# Tuning a helical minibinder against a Pseudomonadota lipoprotein

The starting design was a 70-residue helical minibinder, set against a Pseudomonadota lipoprotein with a Yx(FWY)xxD motif. The structures are computer models, and every effect on binding is an estimate that has not been tested at the bench.

Target sequence: MRLQTLTCLSLLMMVAGSAVADSTNPPATLQFRETKLGKVLATRDQMTLYVFADDQPGRTMCYKDCLEHWEPYHAEANDQGFKHFSLLWRADETLQWAYKGQPLYTYKGDTRPGEVNGYKVDPKWSPARPLDPKKN

Starting binder: NELKELEYKITQAMNNQMLQFYRMAAALEAEVAESGSPKVAEQLAELKEVMKEFKKMMMEFYELMDKLNQ

A model of the two together, with the target as the first chain:
Amino acid sequence: MRLQTLTCLSLLMMVAGSAVADSTNPPATLQFRETKLGKVLATRDQMTLYVFADDQPGRTMCYKDCLEHWEPYHAEANDQGFKHFSLLWRADETLQWAYKGQPLYTYKGDTRPGEVNGYKVDPKWSPARPLDPKKN
Amino acid sequence: NELKELEYKITQAMNNQMLQFYRMAAALEAEVAESGSPKVAEQLAELKEVMKEFKKMMMEFYELMDKLNQ
């Protein structure tokens, strides 16, 4: 058996191999920001994160026209999921953060930390909110 | 329901595996750039073929799930 099949075996062993938790650059960094709409998830730069109602669990449906106003919250190659945050692979071969399986975005109309201008633009979009403490 | 939960788990596993392939490819690309090794370049090409087939399987799975959700 060649060491190239070790590559295949390594792929199998690597399925569980993300034991290095706590990426230095997770989305939100578990920082909840108080806004006029209550607590929301925010980027490290304190920009509000949103979710899209048409997205599927772990899969984004936001392409083309959707991207005119909404920016995927991209992950880097060395980022790792933790707790309720995971990564998904977009069809354009980039990575996107997800919270509880919902892909995360910023709104291009938000220009300052704490703004929630994406709230009333389209009913399919809403700020990403933390887990309900009573349901945890 | 249980079917939607299973769909999510499979999607999550596929995303995690594709991420691992991406990281392996990036590491091999860096090694090729540093060393110029023809053997490492061949390993990278083999990995890219595996990634291509995995993407195809992912798209087929999504197509099936979209049909079931109609």

The binder lay across a surface of strands and loops, with helix 1 making most of the contact. Its Y8 and T11 rested against the target's P57, G58 and G101, while N15 hydrogen-bonded to the backbone of target G58 and W89. Further along, binder M18 touched target W89, L19 met target L87 and L95, and Y22 met target A77. Binder R23 hydrogen-bonded to the target backbone at A77 and D79.

From helix 2, K55 formed a salt bridge with target E93, and Y62 and D66 both engaged target R59. Each mutant was made from, and compared with, the best design up to that point, called the parent.

## 1. Y8F

Y8F left predicted binding essentially unchanged. The tyrosine on helix 1 had packed against target P57 and G101, and phenylalanine kept these contacts while also touching G58. Proline and glycine offer surfaces that an aromatic ring can lie against, so the ring probably mattered more than the hydroxyl. The parent was retained.

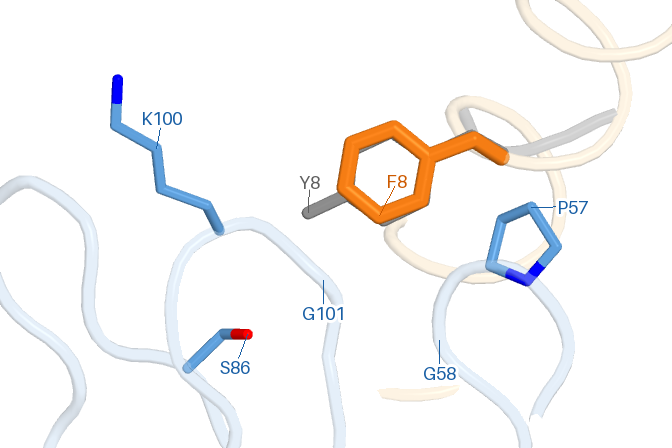
Y8F near target P57, G58 and G101, with the old side chain in gray, the new one in orange and target residues in blue. Throughout, dashed lines are the polar contacts of just the one model drawn; the text goes by what most predictions agree on, which may be fewer bonds.

## 2. Y62D

With Y62D, computed binding went down. The tyrosine on helix 2 had packed against target R59, and the aspartate mutant could not be placed reliably on the target. An acid might seem a natural partner for arginine, but aspartate is short and lacks a broad face. The likely loss was the surface that a ring offers to the arginine side chain. Y62 stayed.

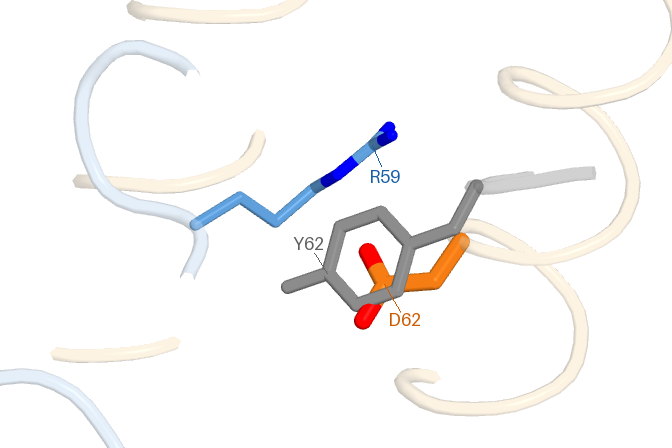
Y62D shown with target R59.

## 3. R23A

R23A was expected to hurt binding. In the parent, this helix 1 arginine hydrogen-bonded to the backbone of target loop residues A77 and D79. Arginine is long and carries several hydrogen-bond donors, which suits it to exposed carbonyls. Alanine has neither the reach nor the donors, which may explain why the mutant's binding mode was uncertain. The mutation was dropped.

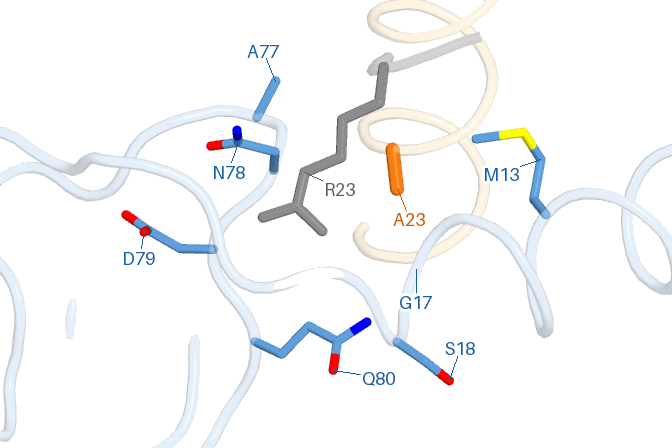
R23A with nearby target residues, including A77, N78, D79 and Q80.

## 4. D66F

Predicted binding was reduced by D66F. The aspartate on helix 2 had formed a salt bridge with target R59, and with phenylalanine there was no dependable model of the complex. A ring can pack against arginine, as binder Y62 did, but at this position it apparently could not stand in for the negative charge. D66 was kept.

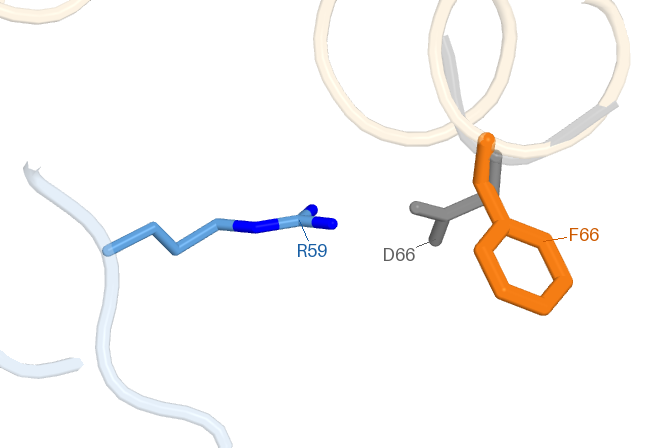
D66F beside target R59, with the mutant superimposed on the parent's pose.

## 5. K39R

K39R made no appreciable difference to computed binding. Neither lysine nor arginine at this helix 2 position held a consistent contact with the target, and the exchange preserved the positive charge. The binder did shift in the model, but without any evident benefit, so the parent stood.

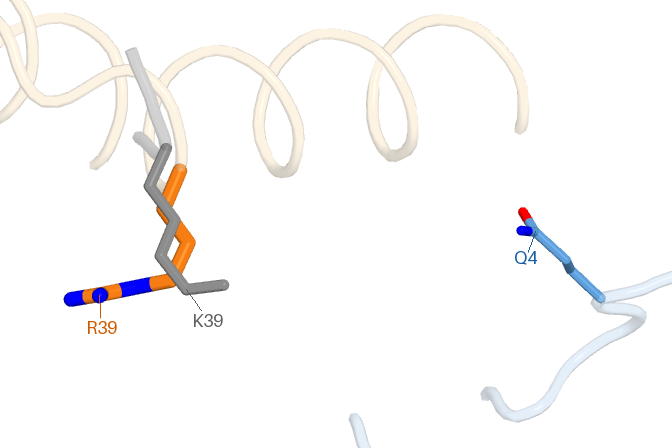
K39R shown with target Q4.

## 6. N15A

The N15A mutant was predicted to bind more weakly. From the middle of helix 1, the asparagine had hydrogen-bonded to the backbone of target G58 and W89 and packed against L88, linking a target loop to a strand. Alanine removed the amide responsible for those bonds, and the mutant had no well-defined placement. That suggested the amide helped hold the helix in register. N15 remained.

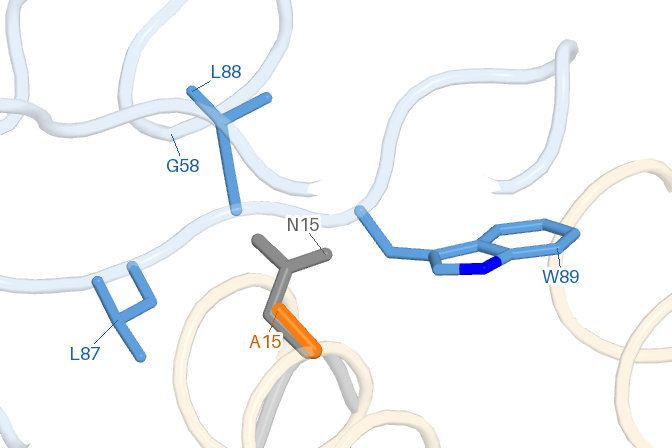
N15A overlaid on the parent's pose, near target G58, L87, L88 and W89.

## 7. L19R

Computed binding fell with L19R. The leucine on helix 1 had nestled against L87 and L95 on the target's strands, a typical hydrophobic contact. With arginine, the position of the binder became uncertain. A longer, charged side chain is costly to bury among leucines and probably fitted this patch poorly. The mutation was not kept.

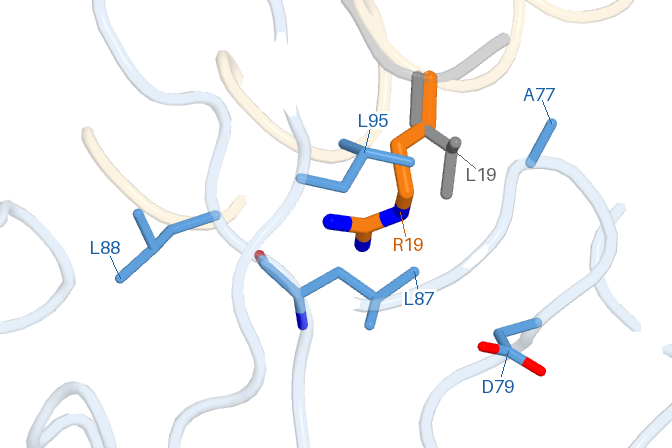
L19R placed on the parent's pose, with target A77, D79, L87, L88 and L95.

## 8. N15Q

N15Q reduced predicted binding. Glutamine has the same amide that asparagine used to bond to target G58 and W89, carried on a side chain longer by a methylene, yet it gave no reliable complex. Taken with the alanine mutant, this suggested that the site needed both an amide and the proper reach. Backbone partners have little freedom to move toward a displaced group. Asparagine was retained.

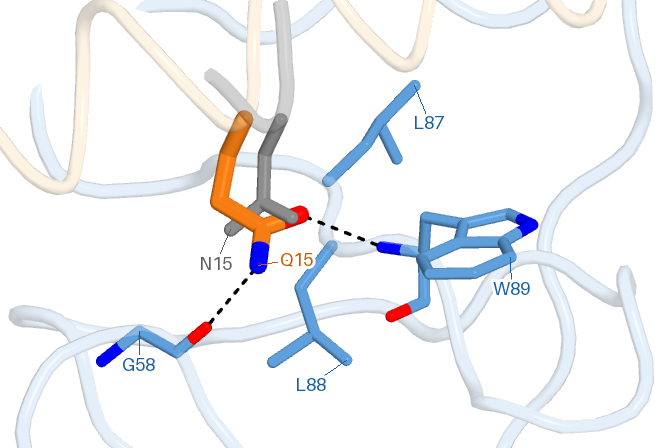
N15Q among target G58, L87, L88 and W89.

## 9. D66S

D66S was predicted to weaken binding. Serine is small and polar, but it cannot reproduce the salt bridge from binder D66 to target R59, and the model did not settle on a convincing arrangement. Since a bulky ring and a small hydroxyl had both fallen short here, the simplest inference was that the carboxylate mattered. The parent was unchanged.

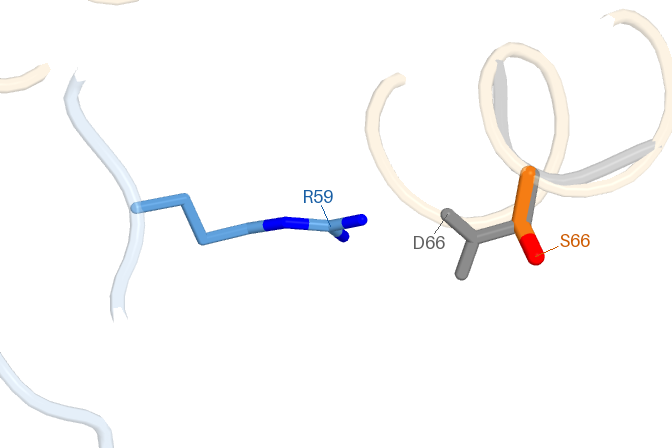
D66S and target R59, with the mutant superimposed on the parent's pose.

## 10. Y62W

With Y62W, computed binding went up. Tryptophan packed against target R59 as tyrosine had, and its larger ring system plausibly made a better partner for the arginine. That reading also fitted the earlier result with aspartate.

The binder shifted as well. Its M24 and V50 picked up contacts with target L12 and L9, respectively, and its K55 gained a hydrogen bond to the backbone of target A91. The benefit may therefore have come partly from the new seating. This mutant became the parent.

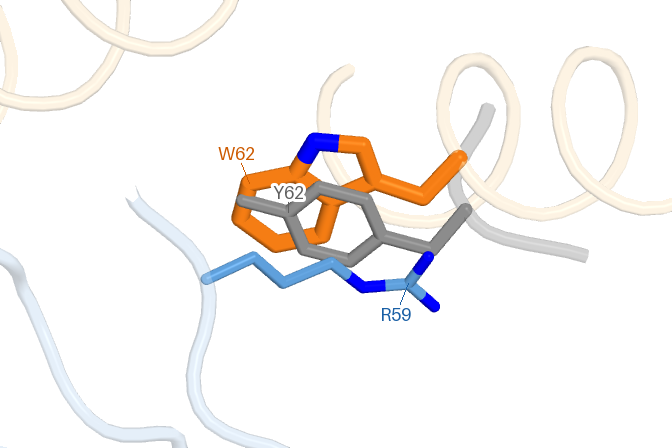
Y62W next to target R59.

## 11. K55E

K55E greatly improved predicted binding. On helix 2, the lysine's hydrogen bond to the backbone of target A91 gave way to glutamate packing against target W89. The methylenes of glutamate can lie against a ring while its charged tip stays in water, but this exchange hardly explained so large a gain. Nor was the result obvious from the starting model, where the lysine had paired with target E93. K55E was carried forward alongside Y62W.

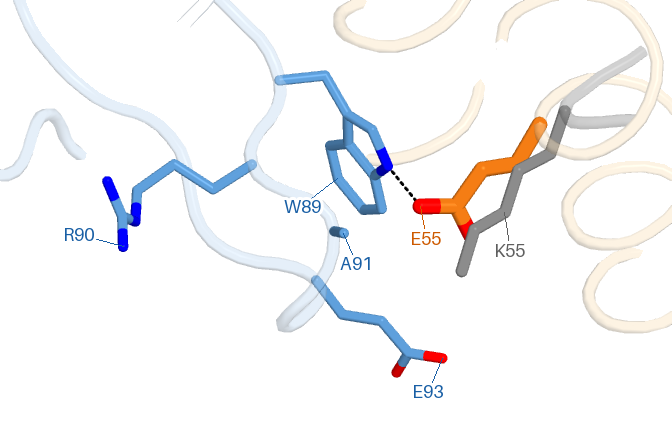
K55E with target W89, R90, A91 and E93.

## 12. Y22K

The Y22K mutant was predicted to bind much more weakly. In this parent, the helix 1 tyrosine packed against target W89 and L95. Lysine still touched W89 and made a hydrogen bond to the backbone of target E93, but the L95 contact disappeared and the binder moved. A thin, flexible chain was probably a poor substitute for a ring on this hydrophobic surface, even with the added bond. Y22 was kept.

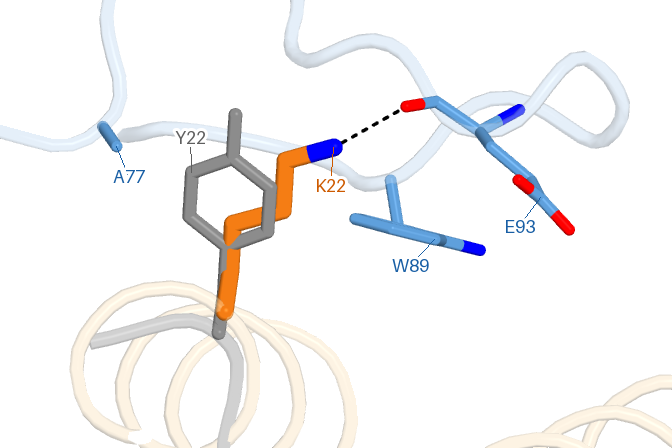
Y22K near target A77, W89 and E93, with the parent binder superimposed on the mutant's pose.

## 13. Q12I

Q12I sharply reduced predicted binding. The glutamine on helix 1 had only grazed target G58 and S86, and isoleucine just brushed G58. Such faint contacts did not account for the size of the loss. A branched hydrophobic side chain may have been unsuited to this edge of the interface, though that remained a guess. The glutamine stayed.

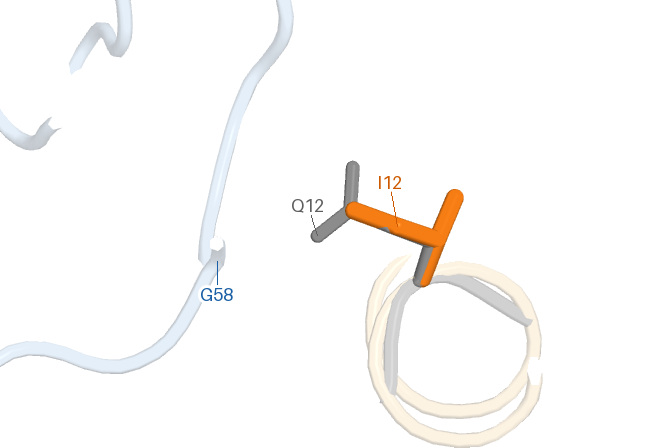
Q12I beside target G58, with the parent binder overlaid on the mutant's pose.

## 14. E55L

Computed binding dropped steeply with E55L. Glutamate had packed against target W89, whereas leucine made only glancing contact with W89 and A91, and the binder shifted. Greater hydrophobicity thus did not produce better packing. With glutamate well ahead of both lysine and leucine, its shape and charge together may have favored the parent's seating, although the contacts did not show how. E55 was retained.

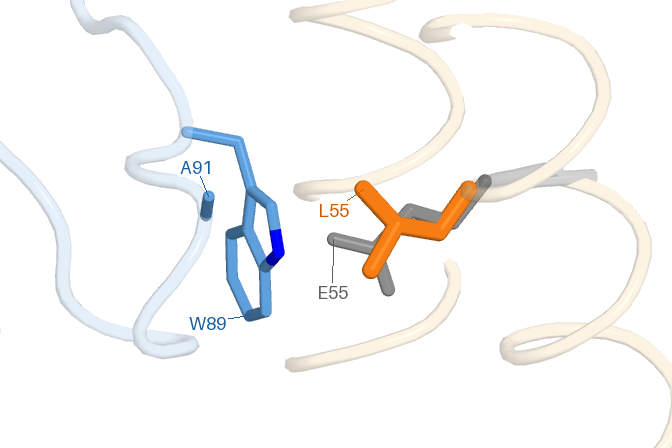
E55L with target W89 and A91, the parent binder being superimposed on the mutant's pose.

## 15. M58I

M58I was expected to help binding. The methionine on helix 2 had made no lasting contact with the target, while isoleucine packed against target W89. Binder Y22 also gained a hydrogen bond to W89. The compact, less flexible isoleucine may have given the tryptophan a firmer surface and helped order the residues around it. The mutation joined Y62W and K55E in the parent.

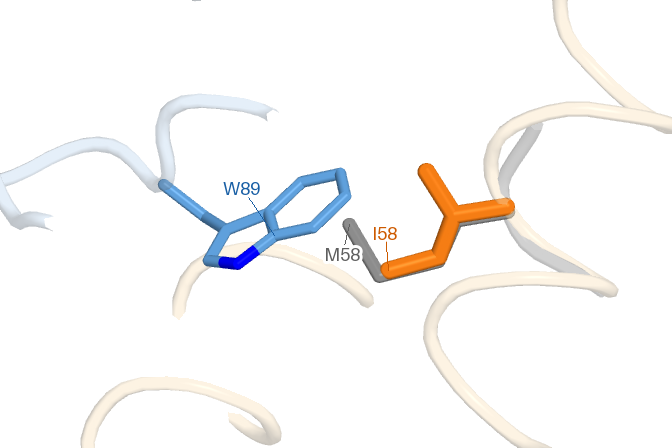
M58I against target W89, with the parent binder overlaid on the mutant's pose.

## 16. L19Y

L19Y caused a large fall in predicted binding. The helix 1 leucine now sat against target A77 and L87, and replacing it with tyrosine left the binding mode unresolved. Like arginine, tyrosine is larger than leucine and ends in a polar group. Both results pointed to a snug, nonpolar site with little spare room. L19 was kept.

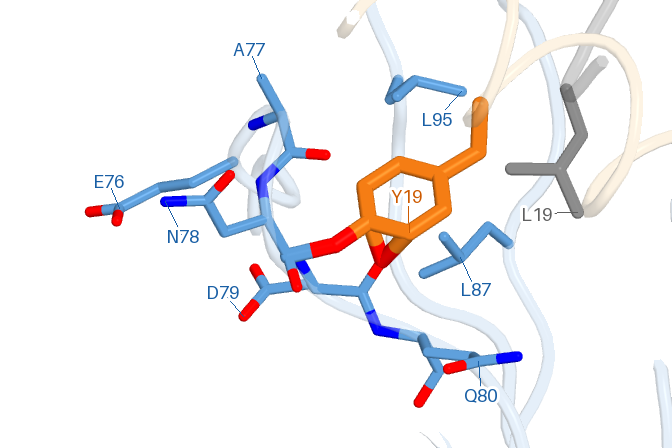
L19Y with surrounding target residues, including A77, D79, L87 and L95.

## The best design

The best design combined K55E, M58I and Y62W, all on helix 2. It was predicted to bind far more tightly than the starting design, and its interface was modeled with confidence.

Final binder: NELKELEYKITQAMNNQMLQFYRMAAALEAEVAESGSPKVAEQLAELKEVMKEFEKMIMEFWELMDKLNQ

Target W89 lay at the center, surrounded by binder M18 and Y22 from helix 1 and E55, I58, M59 and W62 from helix 2. Binder E55 sat close to the like-charged target E93, a possible repulsion that the model tolerated. The contacts with target L9 and L12 seen after Y62W were no longer part of the interface.

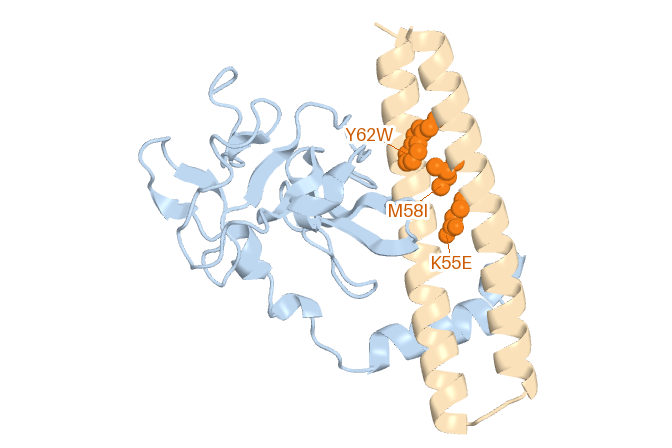
The final complex, with the target in pale blue, the binder in pale orange and the side chains that differ from the start as orange spheres.

## What this target wants from a binder

On helix 1, the predictions favored asparagine at 15 and arginine at 23 for hydrogen bonds to the target backbone. Between them, they favored leucine at 19 against target A77 and L87, and tyrosine at 22 against target W89 and L95. Position 8 accepted either tyrosine or phenylalanine over target P57.

On helix 2, the models preferred glutamate at 55 and isoleucine at 58 against target W89. Target R59 was best served by a large aromatic ring at binder position 62, with tryptophan ahead of tyrosine, and by aspartate at 66.

The predictions argued against shortening or lengthening binder N15, truncating R23, putting larger, polar-tipped residues at 19, replacing the rings at 22 or 62 with charged side chains, and removing the charge at 66. They also disfavored isoleucine at 12 and leucine at 55, so added hydrophobicity was expected to help only where it fitted the target's surface.